Interviewer: We start with a nanobody against a nucleotidyltransferase domain-containing protein from Eubacteriales.

The target sequence: MNVNSFNKEIDYIKKQLIEKFNPKEIILFGSVAKGIFREDSDIDLCIIKDTMNKRELLTNIYVNIESNIPFDLVLYTNEEWNNCINDKSSFAYSIINTGVKIYG

The starting binder: EVQLLESGGGEVQPGGSLRLSCAASGFTLSSSRMHWYRQAPGKQREWVSTILRSGSTFYAESVKGRFTISRDNAKNTLYLQMSSLRAEDTAVYYCARSEPGGGEPDVWGQGTLVTVKP

Predicted complex (target, then binder):
Amino acid sequence: MNVNSFNKEIDYIKKQLIEKFNPKEIILFGSVAKGIFREDSDIDLCIIKDTMNKRELLTNIYVNIESNIPFDLVLYTNEEWNNCINDKSSFAYSIINTGVKIYG
Amino acid sequence: EVQLLESGGGEVQPGGSLRLSCAASGFTLSSSRMHWYRQAPGKQREWVSTILRSGSTFYAESVKGRFTISRDNAKNTLYLQMSSLRAEDTAVYYCARSEPGGGEPDVWGQGTLVTVKP
């Protein structure tokens, strides 16, 4: 699997997320964001979107988003994201400092 | 019941090494994002390292090159190999889990103390 195949799949997932769920931001992180592409690599995506029920939203995303490559989601509401990205004690801090914003 | 239990802390001289362990029960460790955090006396808890479900690893700048996060899925155990330890690494170290889709940790261990004596 090559970089072009991963980029096409990321764009495919991104287009579906925007169309079906209208997130505020999407950030690519993990090994693929670092430019490390292996046959068994997952696509790791951070989604910023307000919701009253994260578990329900995540289920709906996984049911409705098609992908040929396994993907893993991390979800923050806008308030959580803004509170966490300046806090060195949060995982969000690591995402924003190592990831690539691909939408928003 | 989901539980995380850290062990392996202790006293060590500067430049020394320790390996911390975190035994997980009540869930499959490889199905979650797993983290190490630490809290020095009088300070805010800080992120140290993460291993993603895919196995990709991340480190805080202050520990990069000195610490290694790993897991043994057969033993359902998370590890932190610490080397070249410094006085500023003295802290209670916590194992933590993020539930699928959640960003910030939802389950914490009780911690294990690492003391780097001058």
């Amino acid at each position: 699997m090559n970089v072009n195949s991963f980029n096409k799949e990321i764009d495919y997932i991104k287009k579906q997320l925007i169309e079906k769920f209208n997130p505020k931001e999407i950030i690519l992180f993990g090994s693929v964001a670092k430019g490390i592409f292996r046959e068994d690599s997952d696509i790791d995506l951070c989604i910023i979107k307000d919701t009253m029920n994260k578990r329900e939203l995540l289920t709906n995303i996984y049911v409705n988003i098609e992908s040929n490559i396994p993907f893993d989601l991390v979800l923050y509401t806008n308030e959580e994201w803004n509170n966490c990205i300046n806090d060195k004690s949060s995982f969000a801090y690591s995402i924003i400092n190592t990831g690539v914003k691909i939408y928003g | 019941e989901v539980q995380l239990l850290e062990s392996g802390g202790g006293e060590v001289q500067p430049g020394g090494s320790l390996r911390l362990s975190c035994a997980a029960s009540g869930f499959t460790l490889s199905s979650s994002r797993m983290h190490w955090y630490r809290q020095a006396p009088g300070k805010q808890r800080e992120w140290v390292s993460t291993i993603l479900r895919s196995g990709s690893t991340f480190y805080a700048e202050s520990v990069k090159g000195r610490f290694t996060i790993s897991r043994d899925n057969a033993k359902n155990t998370l590890y932190l190999q610490m080397s070249s330890l410094r006085a500023e690494d003295t802290a209670v170290y916590y194992c933590a889990r993020s539930e699928p889709g959640g960003g910030e940790p939802d389950v914490w261990g009780q911690g294990t103390l690492v003391t780097v004596k001058p």

How does it sit?

Designer: Both the complexes and the binding outcomes here are computed, not measured. Numbering runs sequentially along each chain, without an antibody scheme.

Binder Arg33 in CDR1 and Arg53 in CDR2 form salt bridges with target Asp72. Binder Arg33, His35 and Thr50 gather around target Phe91, while binder Leu52 meets target Phe29. In CDR3, Gly101 pairs its backbone with the target strand at Leu73 and Leu75, and Glu104 hydrogen-bonds to target Tyr76. Each step is compared with the incumbent, the best design so far.

Interviewer: Take S54Y/G103L. Ser54 in CDR2 rests against target Asp42, and Gly103 in CDR3 grazes target Val74, Leu75, Tyr76 and Phe91. Any predicted binding penalty?

Designer: Yes, a large one, so the start remains the incumbent. The variant has no reliable placement. Bulky replacements for small loop residues may crowd the interface, but neither mutation can be singled out.

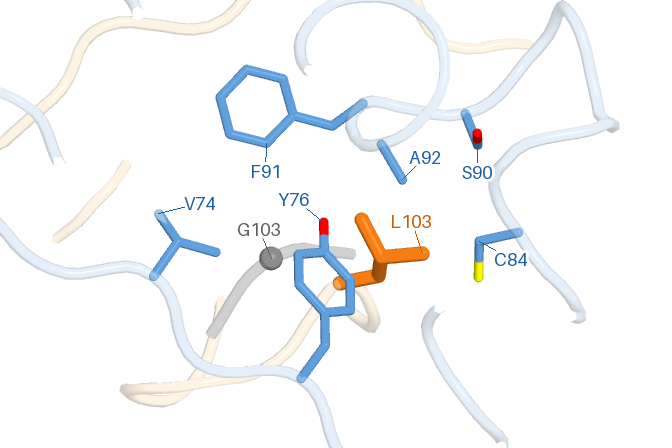
G103L, with the old residue in gray, the new side chain in orange, and target residues including Val74, Tyr76 and Phe91 in blue. In every panel, a dashed line is a polar contact in that particular model; some don't hold up in repeat predictions, and the text doesn't count them.

Interviewer: S54Q changes only that serine beside target Asp42. Is predicted binding better, or not?

Designer: Not better; about unchanged, and the incumbent stays. Glutamine reaches target Asp72 as well as Asp42, but binder Arg33 loses its salt bridge to Asp72. Gains and losses may cancel.

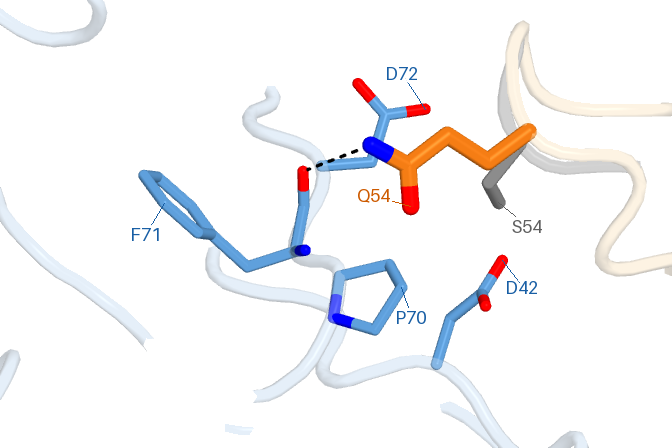
S54Q near target Asp42, Pro70, Phe71 and Asp72, with the old binder laid onto the new pose.

Interviewer: In CDR3, Glu99 just brushes target Arg55, whereas Glu104 hydrogen-bonds to target Tyr76 and the backbone of Phe91 and Ala92. Is E99Q/E104Y harmful or helpful?

Designer: Harmful, the prediction suggests, and it is dropped. Its pose is uncertain. I suspect the loss of Glu104, whose carboxylate suits those hydrogen-bond donors, though this pair cannot establish that.

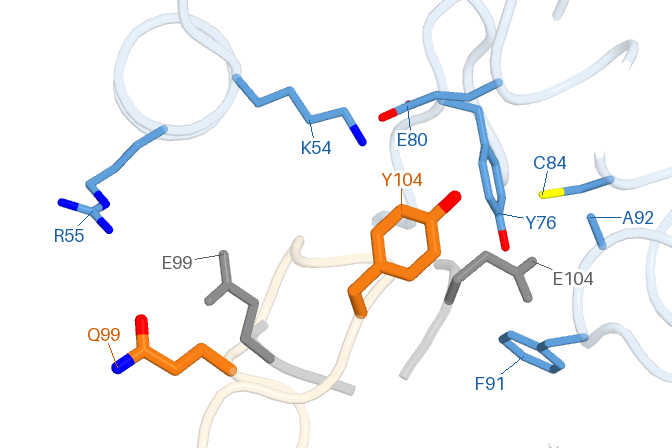
E99Q/E104Y with target residues including Arg55, Tyr76, Cys84 and Phe91.

Interviewer: G101I adds a side chain where the binder's backbone pairs with target Leu73 and Leu75. Any binding penalty?

Designer: None predicted, and no bonus either, so glycine stays. Isoleucine lies against Lys54, Arg55 and Leu58 on a target helix, but the backbone pairing disappears. It looks like an even trade.

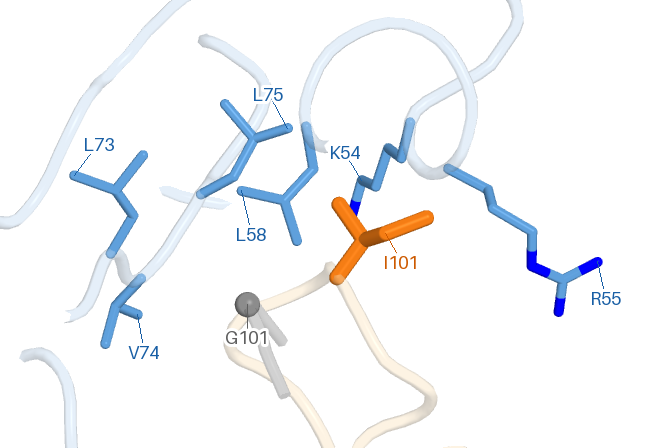
G101I beside target Lys54, Arg55, Leu58, Leu73 and Leu75.

Interviewer: T50L/S54W alters two CDR2 residues, which touch target Phe91 and Asp42 respectively. Is binding better afterward, or not?

Designer: It's predicted to be far worse, and is discarded. No trustworthy pose emerges. Both replacements are larger, so crowding is plausible, but there are no contacts to confirm it.

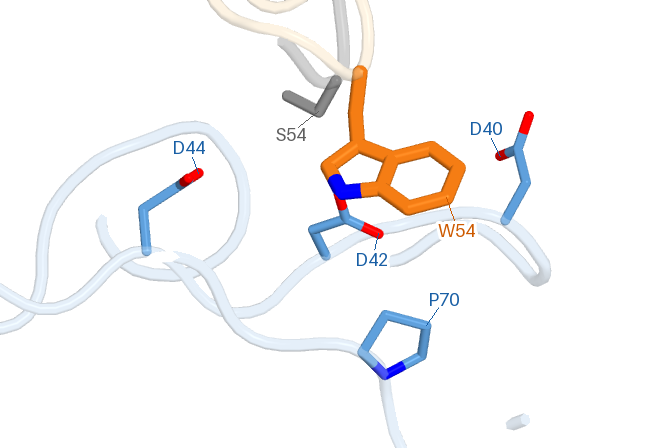
S54W near target Asp40, Asp42, Asp44 and Pro70, with the variant laid onto the earlier design's pose.

Interviewer: And T50L alone, replacing the threonine against target Phe91: harmful or helpful?

Designer: Harmful in the prediction, again without a dependable pose, so threonine stays. Leucine often suits an aromatic neighbor, but may not fit this space. The drop is smaller than with the pair, suggesting that S54W adds its own cost.

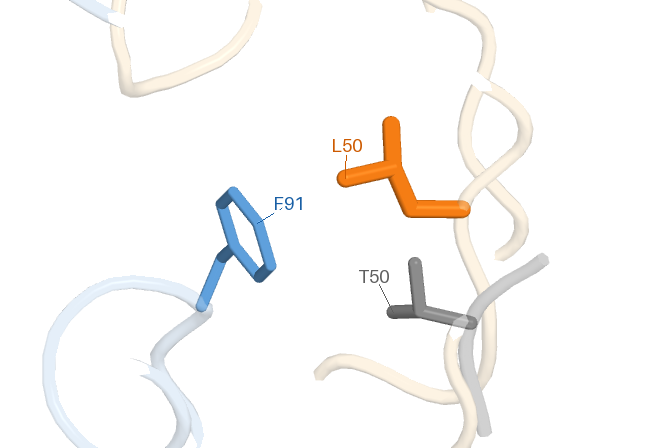
T50L next to target Phe91.

Interviewer: In CDR2, Arg53 forms a salt bridge with target Asp72, and Ser56 skims target Ser31. Any penalty from R53T/S56V?

Designer: Yes, a predicted penalty, and neither is kept. The binder's position is unresolved. Losing a positive charge and adding a hydrophobic group near an acidic surface could each contribute.

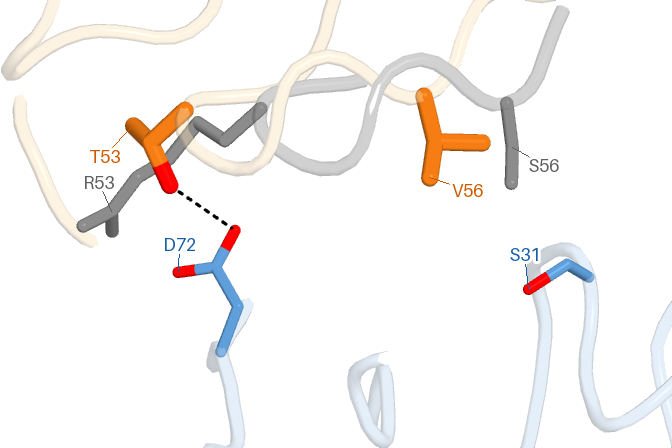
R53T/S56V with target Ser31 and Asp72.

Interviewer: S56R/E104Y changes that lightly engaged serine and the glutamate bonded to target Tyr76. Is predicted binding better, or not?

Designer: It's much worse, so the incumbent holds. There is no credible pose to inspect. Both variants containing E104Y fare poorly, which casts suspicion on it without isolating it.

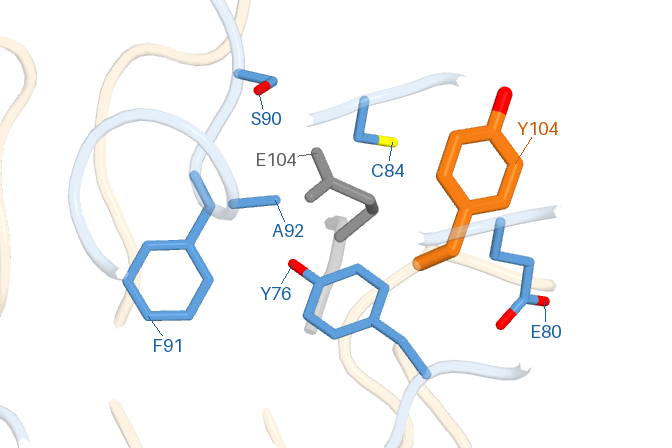
E104Y among target Tyr76, Glu80, Cys84, Ser90, Phe91 and Ala92.

Interviewer: E104W changes only the glutamate, which nestles among target Tyr76, Cys84, Ser90 and Phe91. Harmful or helpful?

Designer: Harmful, going by the prediction, so glutamate stays. The pose is unsettled, but this time the cost belongs to one position. A bulky indole probably cannot replace a compact hydrogen-bond acceptor there.

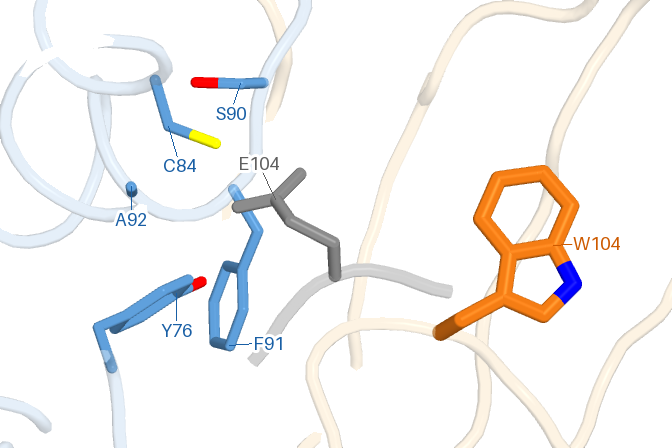
E104W among target Tyr76, Cys84, Ser90, Phe91 and Ala92.

Interviewer: R33Y replaces the CDR1 arginine that pairs with target Asp72 and touches Val74 and Phe91. Any binding penalty?

Designer: None; it's a large predicted bonus, and this becomes the incumbent. Tyr33 hydrogen-bonds to target Tyr62, Asp72 and the Leu73 backbone, while lying along the strand from Asp72 to Val74. A rigid ring with a polar tip seems to suit this partly hydrophobic site better than a flexible charge. The gain comes even though binder Glu104 loses its hydrogen bonds to target Tyr76 and Phe91.

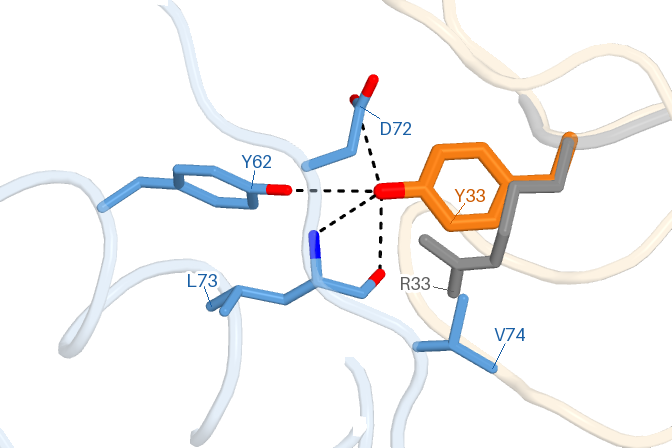
R33Y with target Tyr62, Asp72, Leu73 and Val74, the old binder laid onto the new pose.

Interviewer: Binder Phe58 now rests on target Phe29, Gly30 and Phe91, and binder Gly101 pairs with the backbone of target Leu75. Is binding better after F58S/G101Y, or not?

Designer: It's predicted to be worse, and is set aside. The pose shifts: Ser58 hardly reaches target Lys34, Tyr101 leans on target Arg55 and Leu58, and binder Tyr33 loses its bond to target Tyr62. Giving up the phenylalanine's aromatic packing may matter, but either mutation could be responsible.

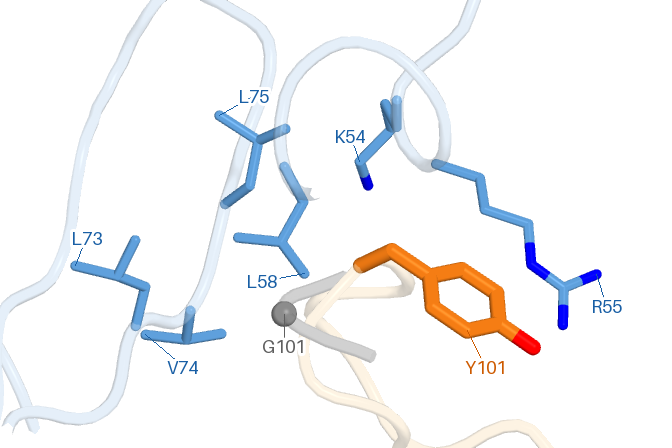
G101Y beside target residues including Arg55, Leu58 and Leu75.

Interviewer: Leu52 in CDR2 sits against target Phe29 and Asp72. Is L52H harmful or helpful?

Designer: Very harmful, by the prediction, so leucine stays. Histidine keeps the Phe29 contact and hydrogen-bonds to target Asp44, but binder Tyr33 loses its bonds to target Tyr62 and Asp72. The new bond apparently comes at the expense of a more valuable neighbor.

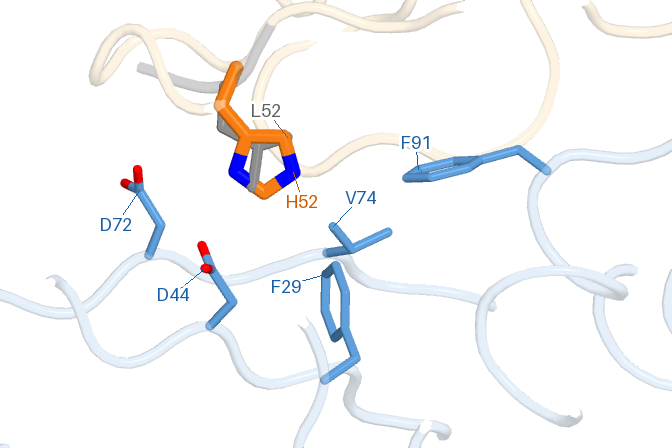
L52H with target Phe29, Asp44, Asp72, Val74 and Phe91.

Interviewer: Gly102 in CDR3 has only glancing contact with target Lys54, Leu58, Val74 and Leu75. Any penalty from G102E?

Designer: None; predicted binding improves, and G102E joins R33Y in the incumbent. Glutamate forms a salt bridge with target Lys54, and binder Glu104 regains its bond to target Tyr76. Matching the helix's positive charge probably outweighs the losses, which include the salt bridge from binder Arg53 to target Asp72.

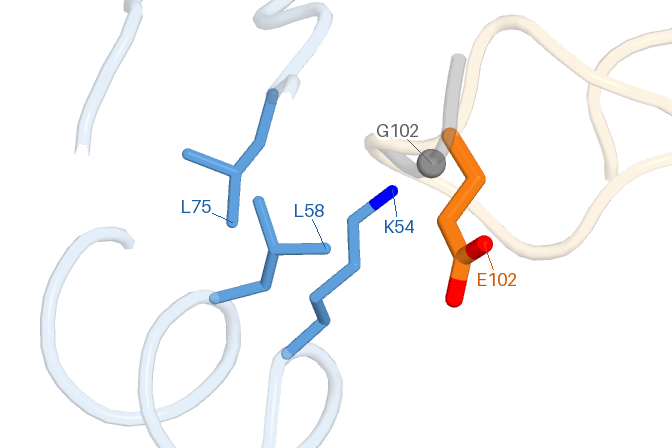
G102E near target Lys54, Leu58 and Leu75.

Interviewer: In this incumbent, binder Leu52 touches target Asp72. Is binding better after L52I, or not?

Designer: No, it's expected to be worse, and leucine is retained. Isoleucine meets target Phe29 and Asp44, while binder Tyr33 loses its bonds to target Tyr62 and the Leu73 backbone. As with histidine, changing this residue seems to unsettle the tyrosine, so shape may matter as much as hydrophobicity.

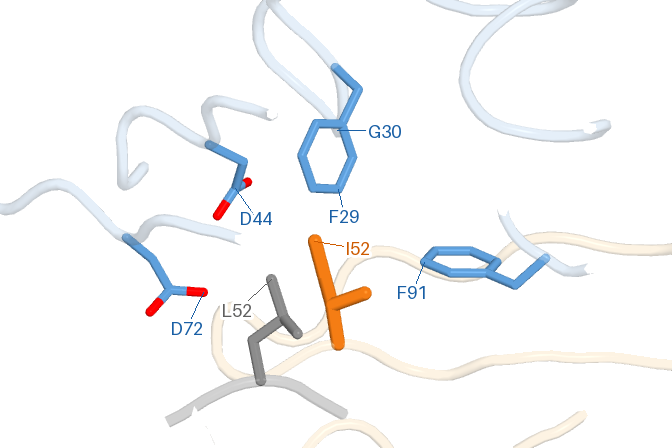
L52I with target Phe29, Gly30, Asp44, Asp72 and Phe91.

Interviewer: Binder Arg53 now only grazes target Tyr62 and Asp72, while binder Ser54 hydrogen-bonds to target Asp42 and Asp72. Is R53N/S54Q harmful or helpful?

Designer: Helpful, the prediction indicates, and both enter the incumbent. Each new residue bonds through its backbone to target Asp72, and Gln54 spreads across target Asp42, Pro70, Phe71 and Asp72. With its salt bridge already gone, the arginine may be cheap to replace. S54Q alone is neutral in the starting design, but the background differs here, so neither mutation gets sole credit.

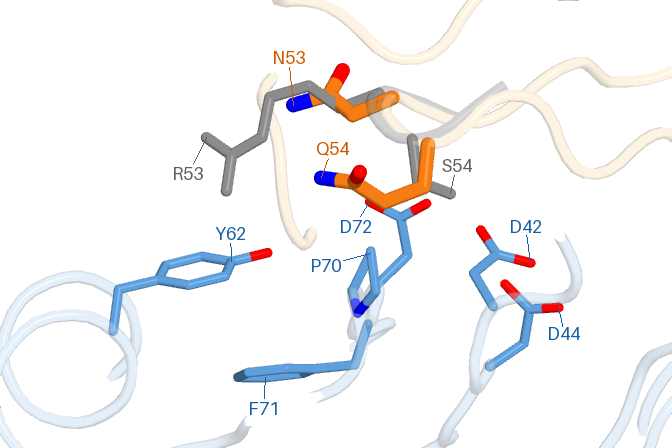
R53N/S54Q with target residues including Asp42, Pro70, Phe71 and Asp72.

Interviewer: Binder Ser56 now hydrogen-bonds to target Asp42 and Asp44, and binder Glu102 forms salt bridges with target Lys54 and Arg55. Any penalty from S56Y/E102D?

Designer: Yes, a heavy predicted penalty, so the incumbent stands. Tyr56 trades serine's bonds for one to the backbone of target Asp40. The shorter Asp102 keeps the bridge to target Lys54, loses the one to Arg55, and sits near the like charge of target Glu80. Either change could hurt.

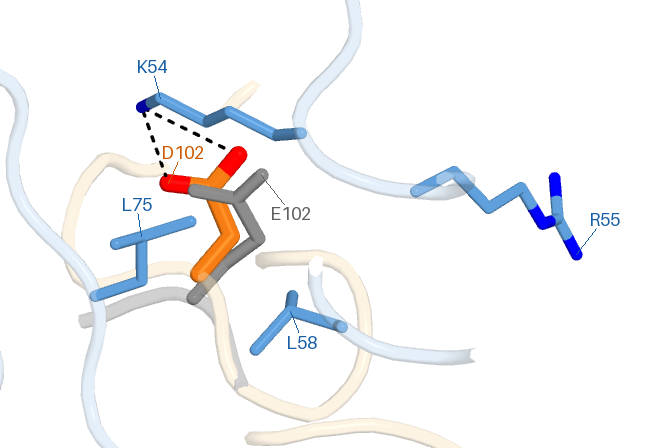
E102D near target Lys54, Arg55, Leu58 and Leu75.

Interviewer: G101L replaces the CDR3 glycine paired with the backbone of target Leu75. Is predicted binding better, or not?

Designer: It's worse, and glycine stays. Leucine preserves the pairing and adds contact with target Leu58 and Leu73, although hydrogen bonds disappear between binder Pro100 and target Arg55, and between binder Gln44 and target Ser89. The contacts don't clearly explain the decline.

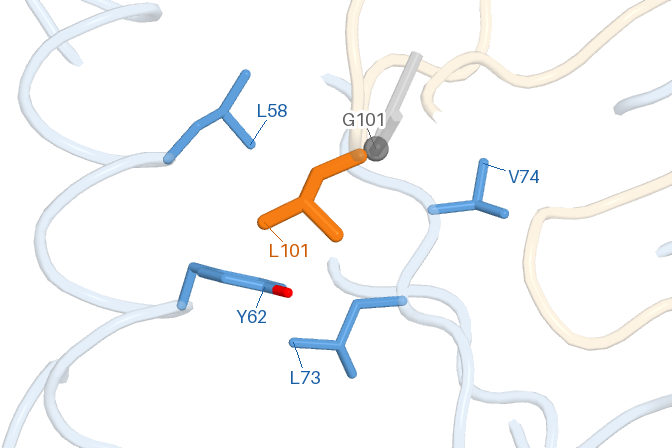
G101L beside target Leu58, Tyr62, Leu73 and Val74.

Interviewer: Which design comes out best overall?

Designer: The one carrying R33Y/R53N/S54Q/G102E. It is predicted to bind far better than the start, and its interface is modelled with confidence.

Its sequence: EVQLLESGGGEVQPGGSLRLSCAASGFTLSSSYMHWYRQAPGKQREWVSTILNQGSTFYAESVKGRFTISRDNAKNTLYLQMSSLRAEDTAVYYCARSEPGEGEPDVWGQGTLVTVKP

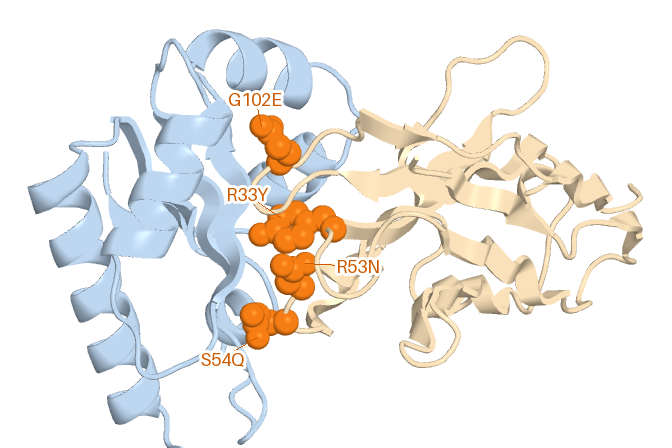
The whole final complex, with the target in pale blue, the binder in pale orange, and side chains that differ from the start as orange spheres.

Interviewer: What does this target want from a binder?

Designer: Above all, the predictions favor tyrosine at binder position 33, lying along the target strand and hydrogen-bonding to Tyr62, Asp72 and the Leu73 backbone. Binder Leu52 appears to support that arrangement, while binder Thr50 and Phe58 cover target Phe91, helped by framework Trp47.

Facing the acidic patch of target Asp42, Asp44 and Asp72, they favor neutral polar residues in CDR2: Asn53 and Gln54 together, with Ser56. In CDR3, they favor Gly101 for backbone pairing, Glu102 to reach target Lys54 and Arg55, and Glu104 beside target Tyr76.

They argue against leucine at binder position 50, histidine or isoleucine at 52, and large aromatics at 104, and no larger residue tried at 101 brings a gain. Aromatics at 54 and larger residues at 56 also look unpromising, though that evidence comes only from paired mutations. Throughout, an added contact is worth weighing against what it disturbs nearby, especially around binder Tyr33.